The target was the UPF0102 protein MICA_514 from Micavibrio aeruginosavorus, possibly a single domain of it: MKKGEPDRYRRGMNAEFWAAVYLRVCGYRILERRCRTPVGEIDIVARRGKNLVFVEVKTRMDMVTALESISPTQRGRIVRAAQYYMARLRGEFDPRFDVIAIVPPFSLRHIRNAWDLSGAL

The starting design was a 77-residue minibinder: MTKEEKLQIILDASKEALEDSAEAFGKFFDKAYRQIIKNAAIVIRAVFGDEAGKYLKKFEKVMDKFAKELIEKLKKQ

This is the structural model for those sequences.
């Protein structure tokens, strides 16, 4: 039974769905959505060239608020999850941590390099 | 990637989302359609900047036709 996707018919309402569409239009290949690891979850894993991008999707009032909503603890969890994910990949990739903010009344902001492997902004 | 190819990606995703909604509901179709168009417009504005109005008009024309055809297909089945 597919209890993990109870609202298939509501896919078009989901911010992560449209963030993924945006990334695809920008030339990224979507590797994973809702990537779960033993140490944390990553909203979107995407790739463009040698860049391996771990994306957090937020619905917020503006770009500054979106960045502030991701605590140092949350950033650390995402970095650890990304490292777990990368350990299972073949090849060399440049990791990057991005935020996509969906800002009412329906603006989308893509914040590239929001933090690094240390978790620092 | 050309601007036409970028628009096609948004169109394809929007059509898929609308088909999903159509399979699941009756009286909520208009609401779902309008919300899907609204969400896709966010992506169009982010991607096309100053040209967003031009590409939004193209997008809406195709989606209006698709929605009508989808409704007709469902009536026959």

The site combined helical target residues (R11, G12, M13, F17, W18, V21, Y22, R24 and V25) with a strand and loop region (I102 and P104 to L108). Initially, binder helix 1 lay against target F17, V21, R24 and V25, with salt bridges to R8 and R11, while binder helix 2 covered M13, W18, Y22 and F106 to L108.

All structures and outcomes described here were computed, and none was measured. Each variant was built on and compared with the baseline, the best design up to that point. Swaps always refer to binder residues.

## Variant 1: I71S

I71S, in helix 3, scored above the starting design and became the baseline. Neither the isoleucine nor the smaller, polar serine made a lasting contact with the target, so the interface offered no explanation for the gain.

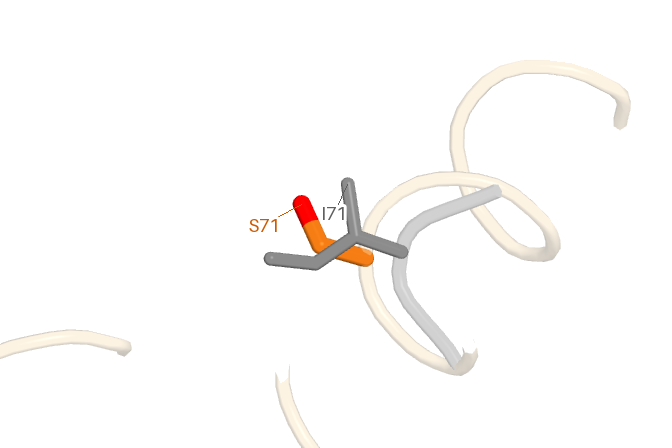
Close-up of I71S, with no target residue near enough to draw; close-ups show the old side chain in gray, the new one in orange and target residues in blue. Throughout, dashed lines are the polar contacts of just the one model drawn; some don't hold up in repeat predictions, and the text doesn't count them.

## Variant 2: V43I

V43I, in helix 2, was predicted to be tolerated, and the baseline stood. Both side chains rested against target W18 and Y22. This aromatic surface apparently had room for an extra carbon but did not reward it.

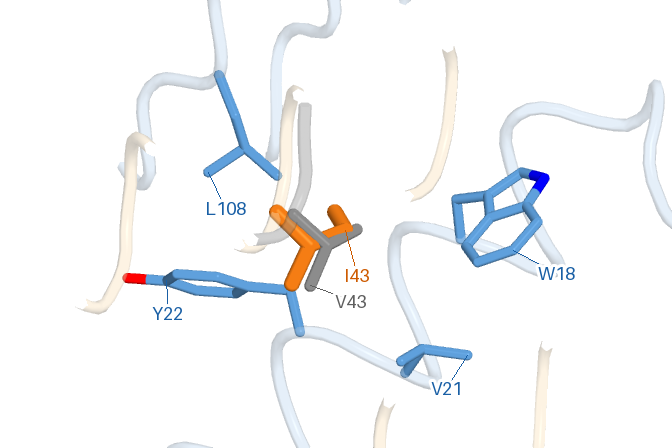
V43I with target W18, V21, Y22 and L108.

## Variant 3: K6M and A13P

Together, K6M and A13P in helix 1 made the design far less likely to bind, by the model, and were discarded. Binder K6 had touched target V25, and A13 had sat against F17 and V21. The variant could not be placed reliably on the target. Proline lacks the amide hydrogen that a helix needs and may have distorted this contact surface, although neither swap was tested alone.

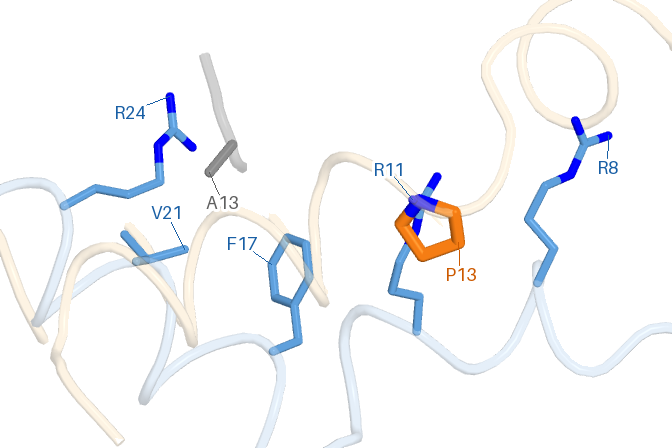
A13P laid onto the earlier design's pose, with target R8, R11, F17, V21 and R24.

## Variant 4: I9T and I42F

The pairing of I9T in helix 1 with I42F in helix 2 was disfavored by the calculation and dropped. The shorter, more polar threonine kept target V25 but lost R24. Phenylalanine retained target P105 to S107 and reached I102 and P104, but gave up L108. Binder M1 also met target V25. The new contacts may have been poor substitutes for the old, though the loss could not be assigned to either swap.

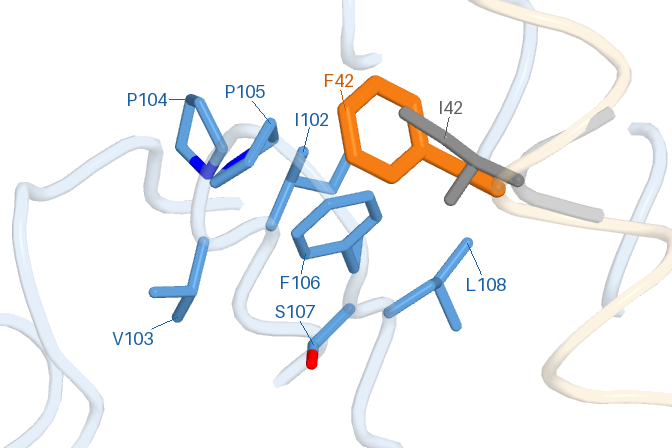
I42F with target residues I102 to L108.

## Variant 5: D30G

D30G, in helix 2, was predicted to be advantageous and joined I71S in the baseline. Neither aspartate nor glycine engaged the target steadily, and the salt bridge from binder E23 to target R8 disappeared. The contacts did not explain the improvement, but that bridge appeared dispensable.

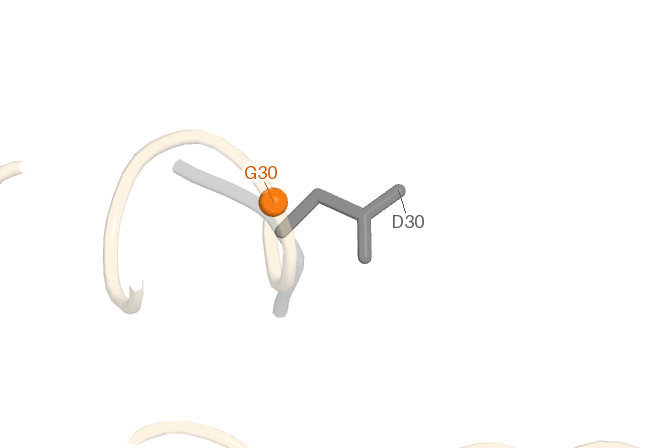
D30G, with no target residue near enough to draw.

## Variant 6: D20E

D20E, in helix 1, scored level with the baseline and was not adopted. Aspartate already touched target Y9 and formed a salt bridge with R11. The longer glutamate kept both, while adding packing against R11 and a hydrogen bond to its backbone. Either acid seemed an adequate partner for the arginine.

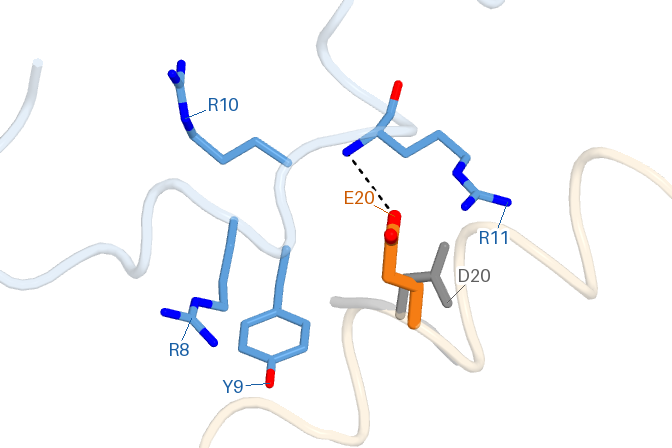
D20E with target R8, Y9, R10 and R11.

## Variant 7: I36G

I36G, in helix 2, scored below the baseline and was set aside. Isoleucine had packed against target W18, which glycine only grazed, and binder A24 lost its contact with target Y9. Removing the side chain probably left the tryptophan less well covered, and glycine may also have loosened the helix.

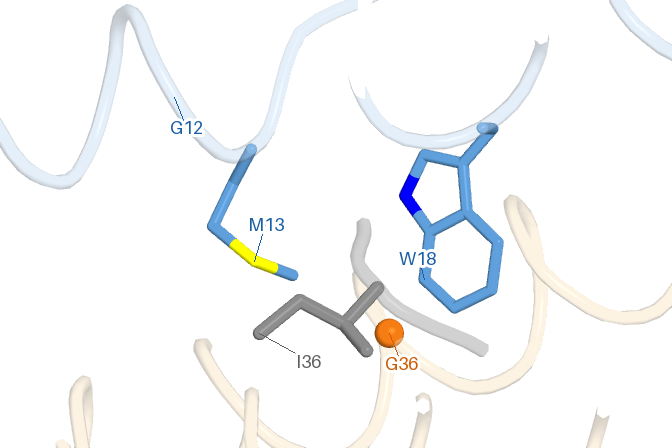
I36G with target G12, M13 and W18.

## Variant 8: Q35K

With Q35K, in helix 2, the design was about as likely to bind, by the model, so the baseline remained. Lysine lay against target M13 as glutamine had, suggesting that the contact relied on side-chain carbons more than on the polar tip.

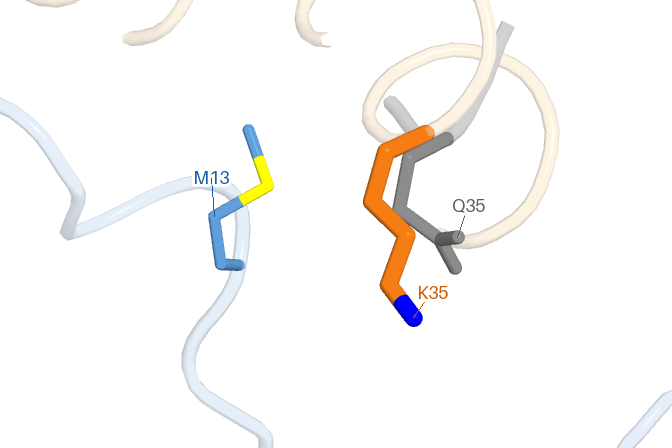
Q35K with target M13.

## Variant 9: I9L and I36E

Combining I9L in helix 1 with I36E in helix 2 was predicted to be severely damaging, and neither was kept. Leucine preserved the contacts with target R24 and V25. Glutamate, however, traded packing on W18 for glancing contacts with Y9, G12, M13 and W18, and binder F25 lost target R10. A charge beside this largely nonpolar patch was the likelier cause, consistent with I36G, but a contribution from I9L could not be excluded.

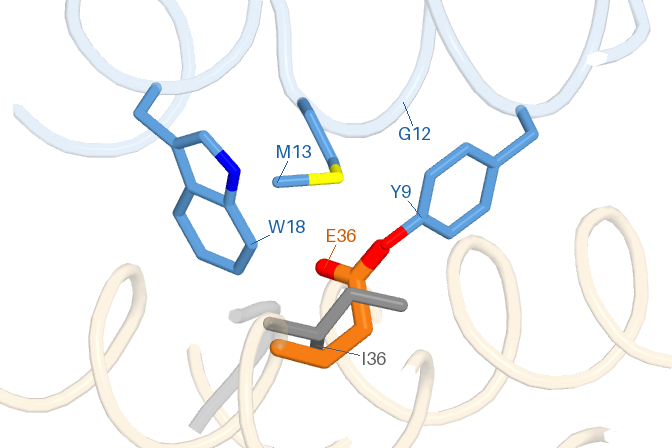
I36E with target Y9, G12, M13 and W18.

## Variant 10: K27E and F28G

The calculation favored K27E with F28G, in the loop between helices 1 and 2, and both entered the baseline. Neither position held a steady target contact before or after. The reversed charge or the more flexible backbone may have acted indirectly, but the two effects were not separated.

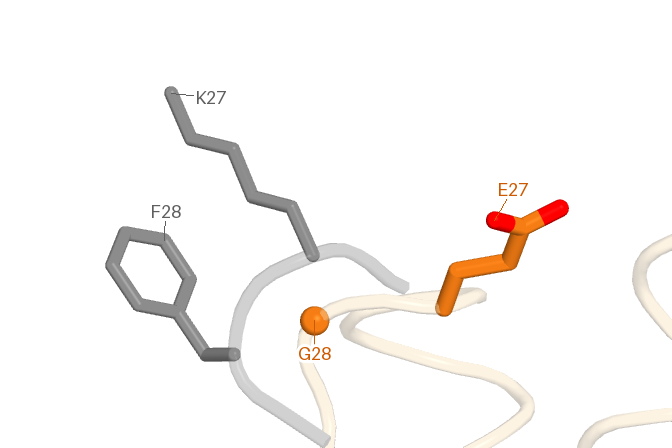
K27E and F28G, with the old binder laid onto the variant's pose and no target residue near enough to draw.

## Variant 11: N39K

N39K, in helix 2, was neutral in the calculation and was not retained. Asparagine had hydrogen-bonded to the backbone of target G12 and packed against W18. Lysine lost that bond but lay along M13 and W18, suggesting that the bond was not essential.

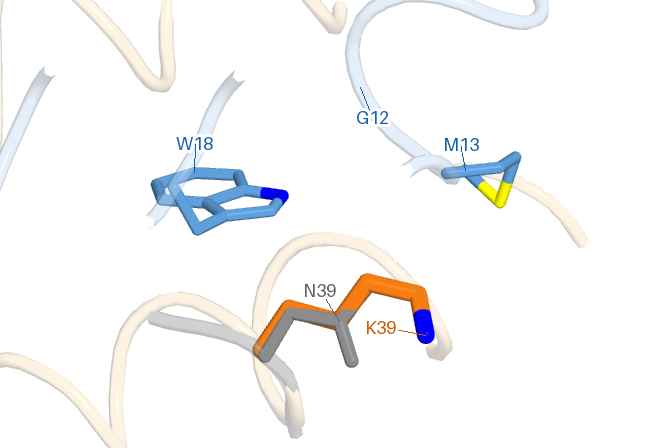
N39K with target G12, M13 and W18.

## Variant 12: Q35P and R45N

Q35P and R45N, both in helix 2, were jointly predicted to be tolerated, leaving the baseline unchanged. Proline maintained the contact with target M13. At position 45, the hydrogen bond moved from the backbone of target P105 to that of F106, so the shorter polar side chain still found a partner.

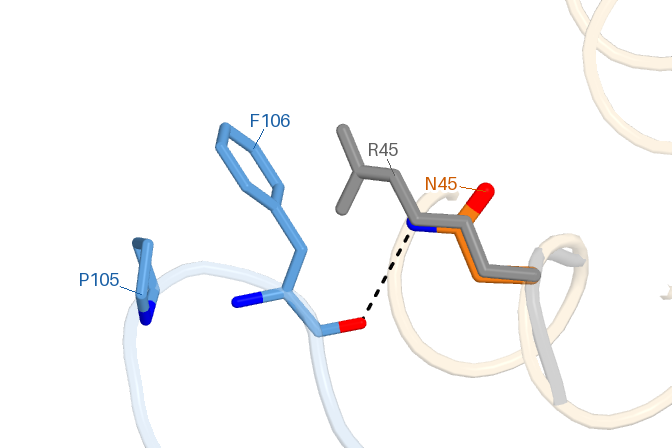
R45N with target P105 and F106.

## Variant 13: V47T

V47T, in helix 2, scored about the same as the baseline and was not taken forward. Valine had touched target Y22 and V25, whereas threonine kept only V25. Its similar branched shape may have sufficed despite the hydroxyl group.

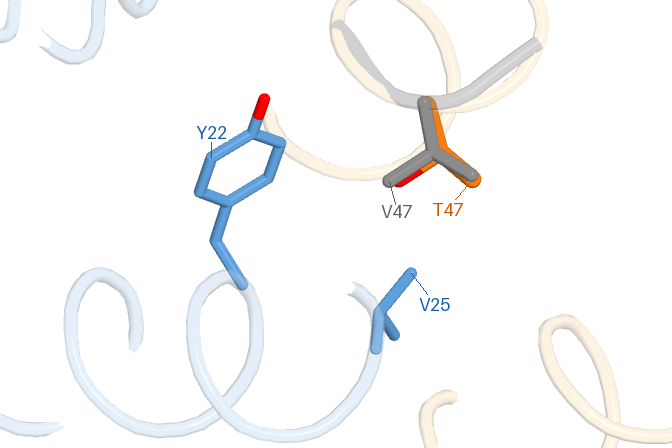
V47T with target Y22 and V25.

## Variant 14: D20E

Tested on the baseline that now included K27E and F28G, D20E was neither favored nor disfavored and was again left out. Aspartate had only its salt bridge to target R11. Glutamate added packing on Y9 and R11 and a hydrogen bond to the R11 backbone, yet the richer contacts brought no predicted advantage.

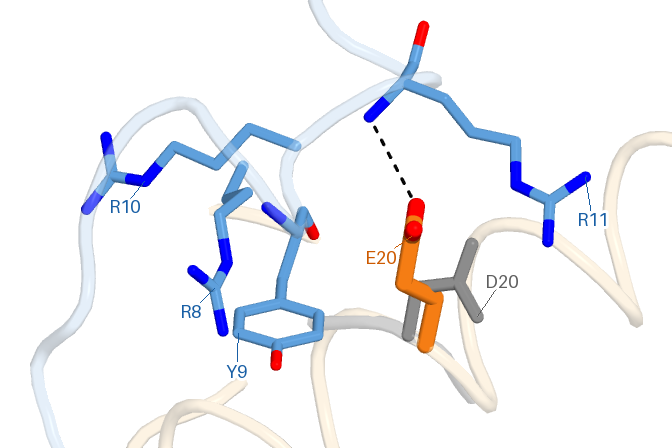
D20E with target R8, Y9, R10 and R11.

## Variant 15: R45K

The model rated R45K, in helix 2, about as likely to bind as the baseline, which stayed in place. Arginine's hydrogen bond to the backbone of target P105 gave way to a faint contact with F106, while binder D20 and E23 gained salt bridges to target R8. Either these changes offset each other or none mattered much.

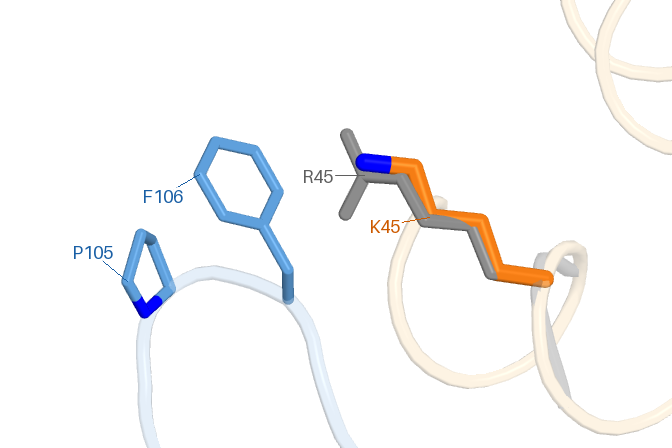
R45K with target P105 and F106.

## Variant 16: N39S

N39S, in helix 2, scored on a par with the baseline and was not incorporated. Serine stayed against target W18 but lacked the hydrogen bond to G12. As with lysine, that bond appeared expendable.

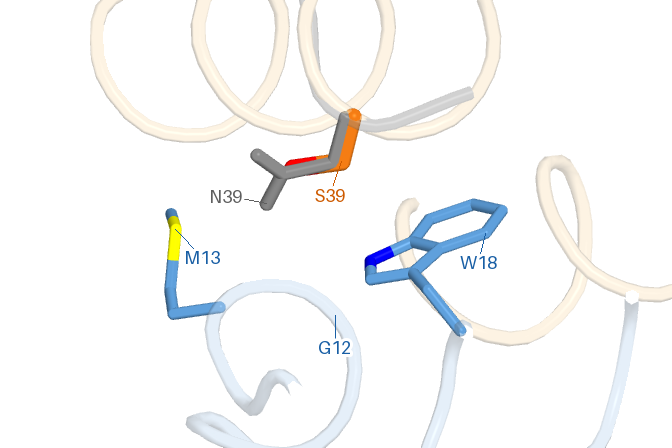
N39S with target G12, M13 and W18.

## Variant 17: E16P

E16P, in helix 1, was predicted to be tolerated but did not replace the baseline. Glutamate's salt bridge with target R11 was reduced to a marginal contact, while binder D20 gained a bridge to R8. The charge pairing here seemed adaptable, and a helical proline was not necessarily harmful.

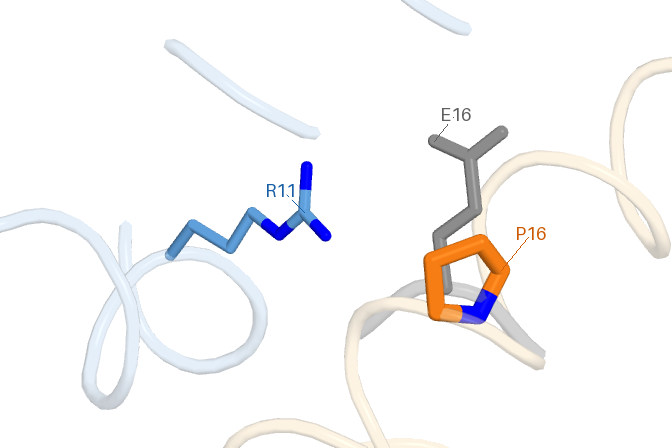
E16P with target R11.

## What the predictions favor

The best design was variant 10, carrying K27E, F28G, D30G and I71S: MTKEEKLQIILDASKEALEDSAEAFGEGFGKAYRQIIKNAAIVIRAVFGDEAGKYLKKFEKVMDKFAKELSEKLKKQ

It scored far above the starting design and had a confidently predicted interface, although none of its swapped residues made steady contact with the target.

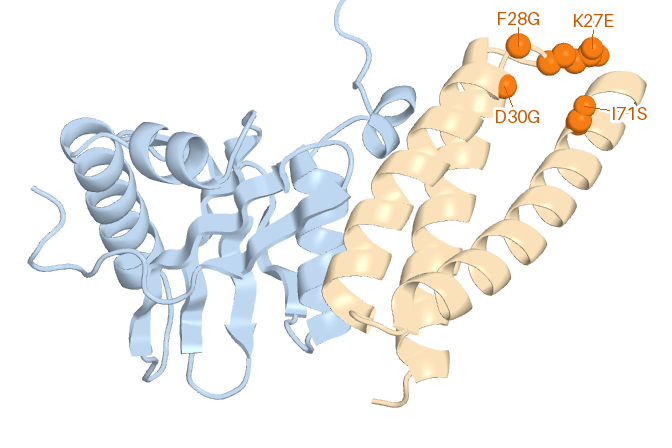
The final complex, with the target in pale blue, the binder in pale orange and side chains that differ from the start as orange spheres.

The predictions favored keeping a largely nonpolar binding face. On binder helix 2, this meant a substantial hydrophobic residue at 36 against target W18, valine or isoleucine at 43 against W18 and Y22, and isoleucine at 42 along P105 to L108. On helix 1, it meant retaining I9 against target R24 and V25 and the small A13 against F17 and V21, though the evidence for positions 9, 13 and 42 came only from paired swaps. Binder I10, A17, A40 and A46 completed this face but were never varied.

The polar contacts were more forgiving. Either acid at binder position 20 suited target R11, and positions 16, 35, 39 and 45 accepted different side chains, as 47 accepted threonine, without predicted gain. The calculations argued against glycine at 36 and, less directly, against glutamate at 36, proline at 13 and the combination of threonine at 9 with phenylalanine at 42.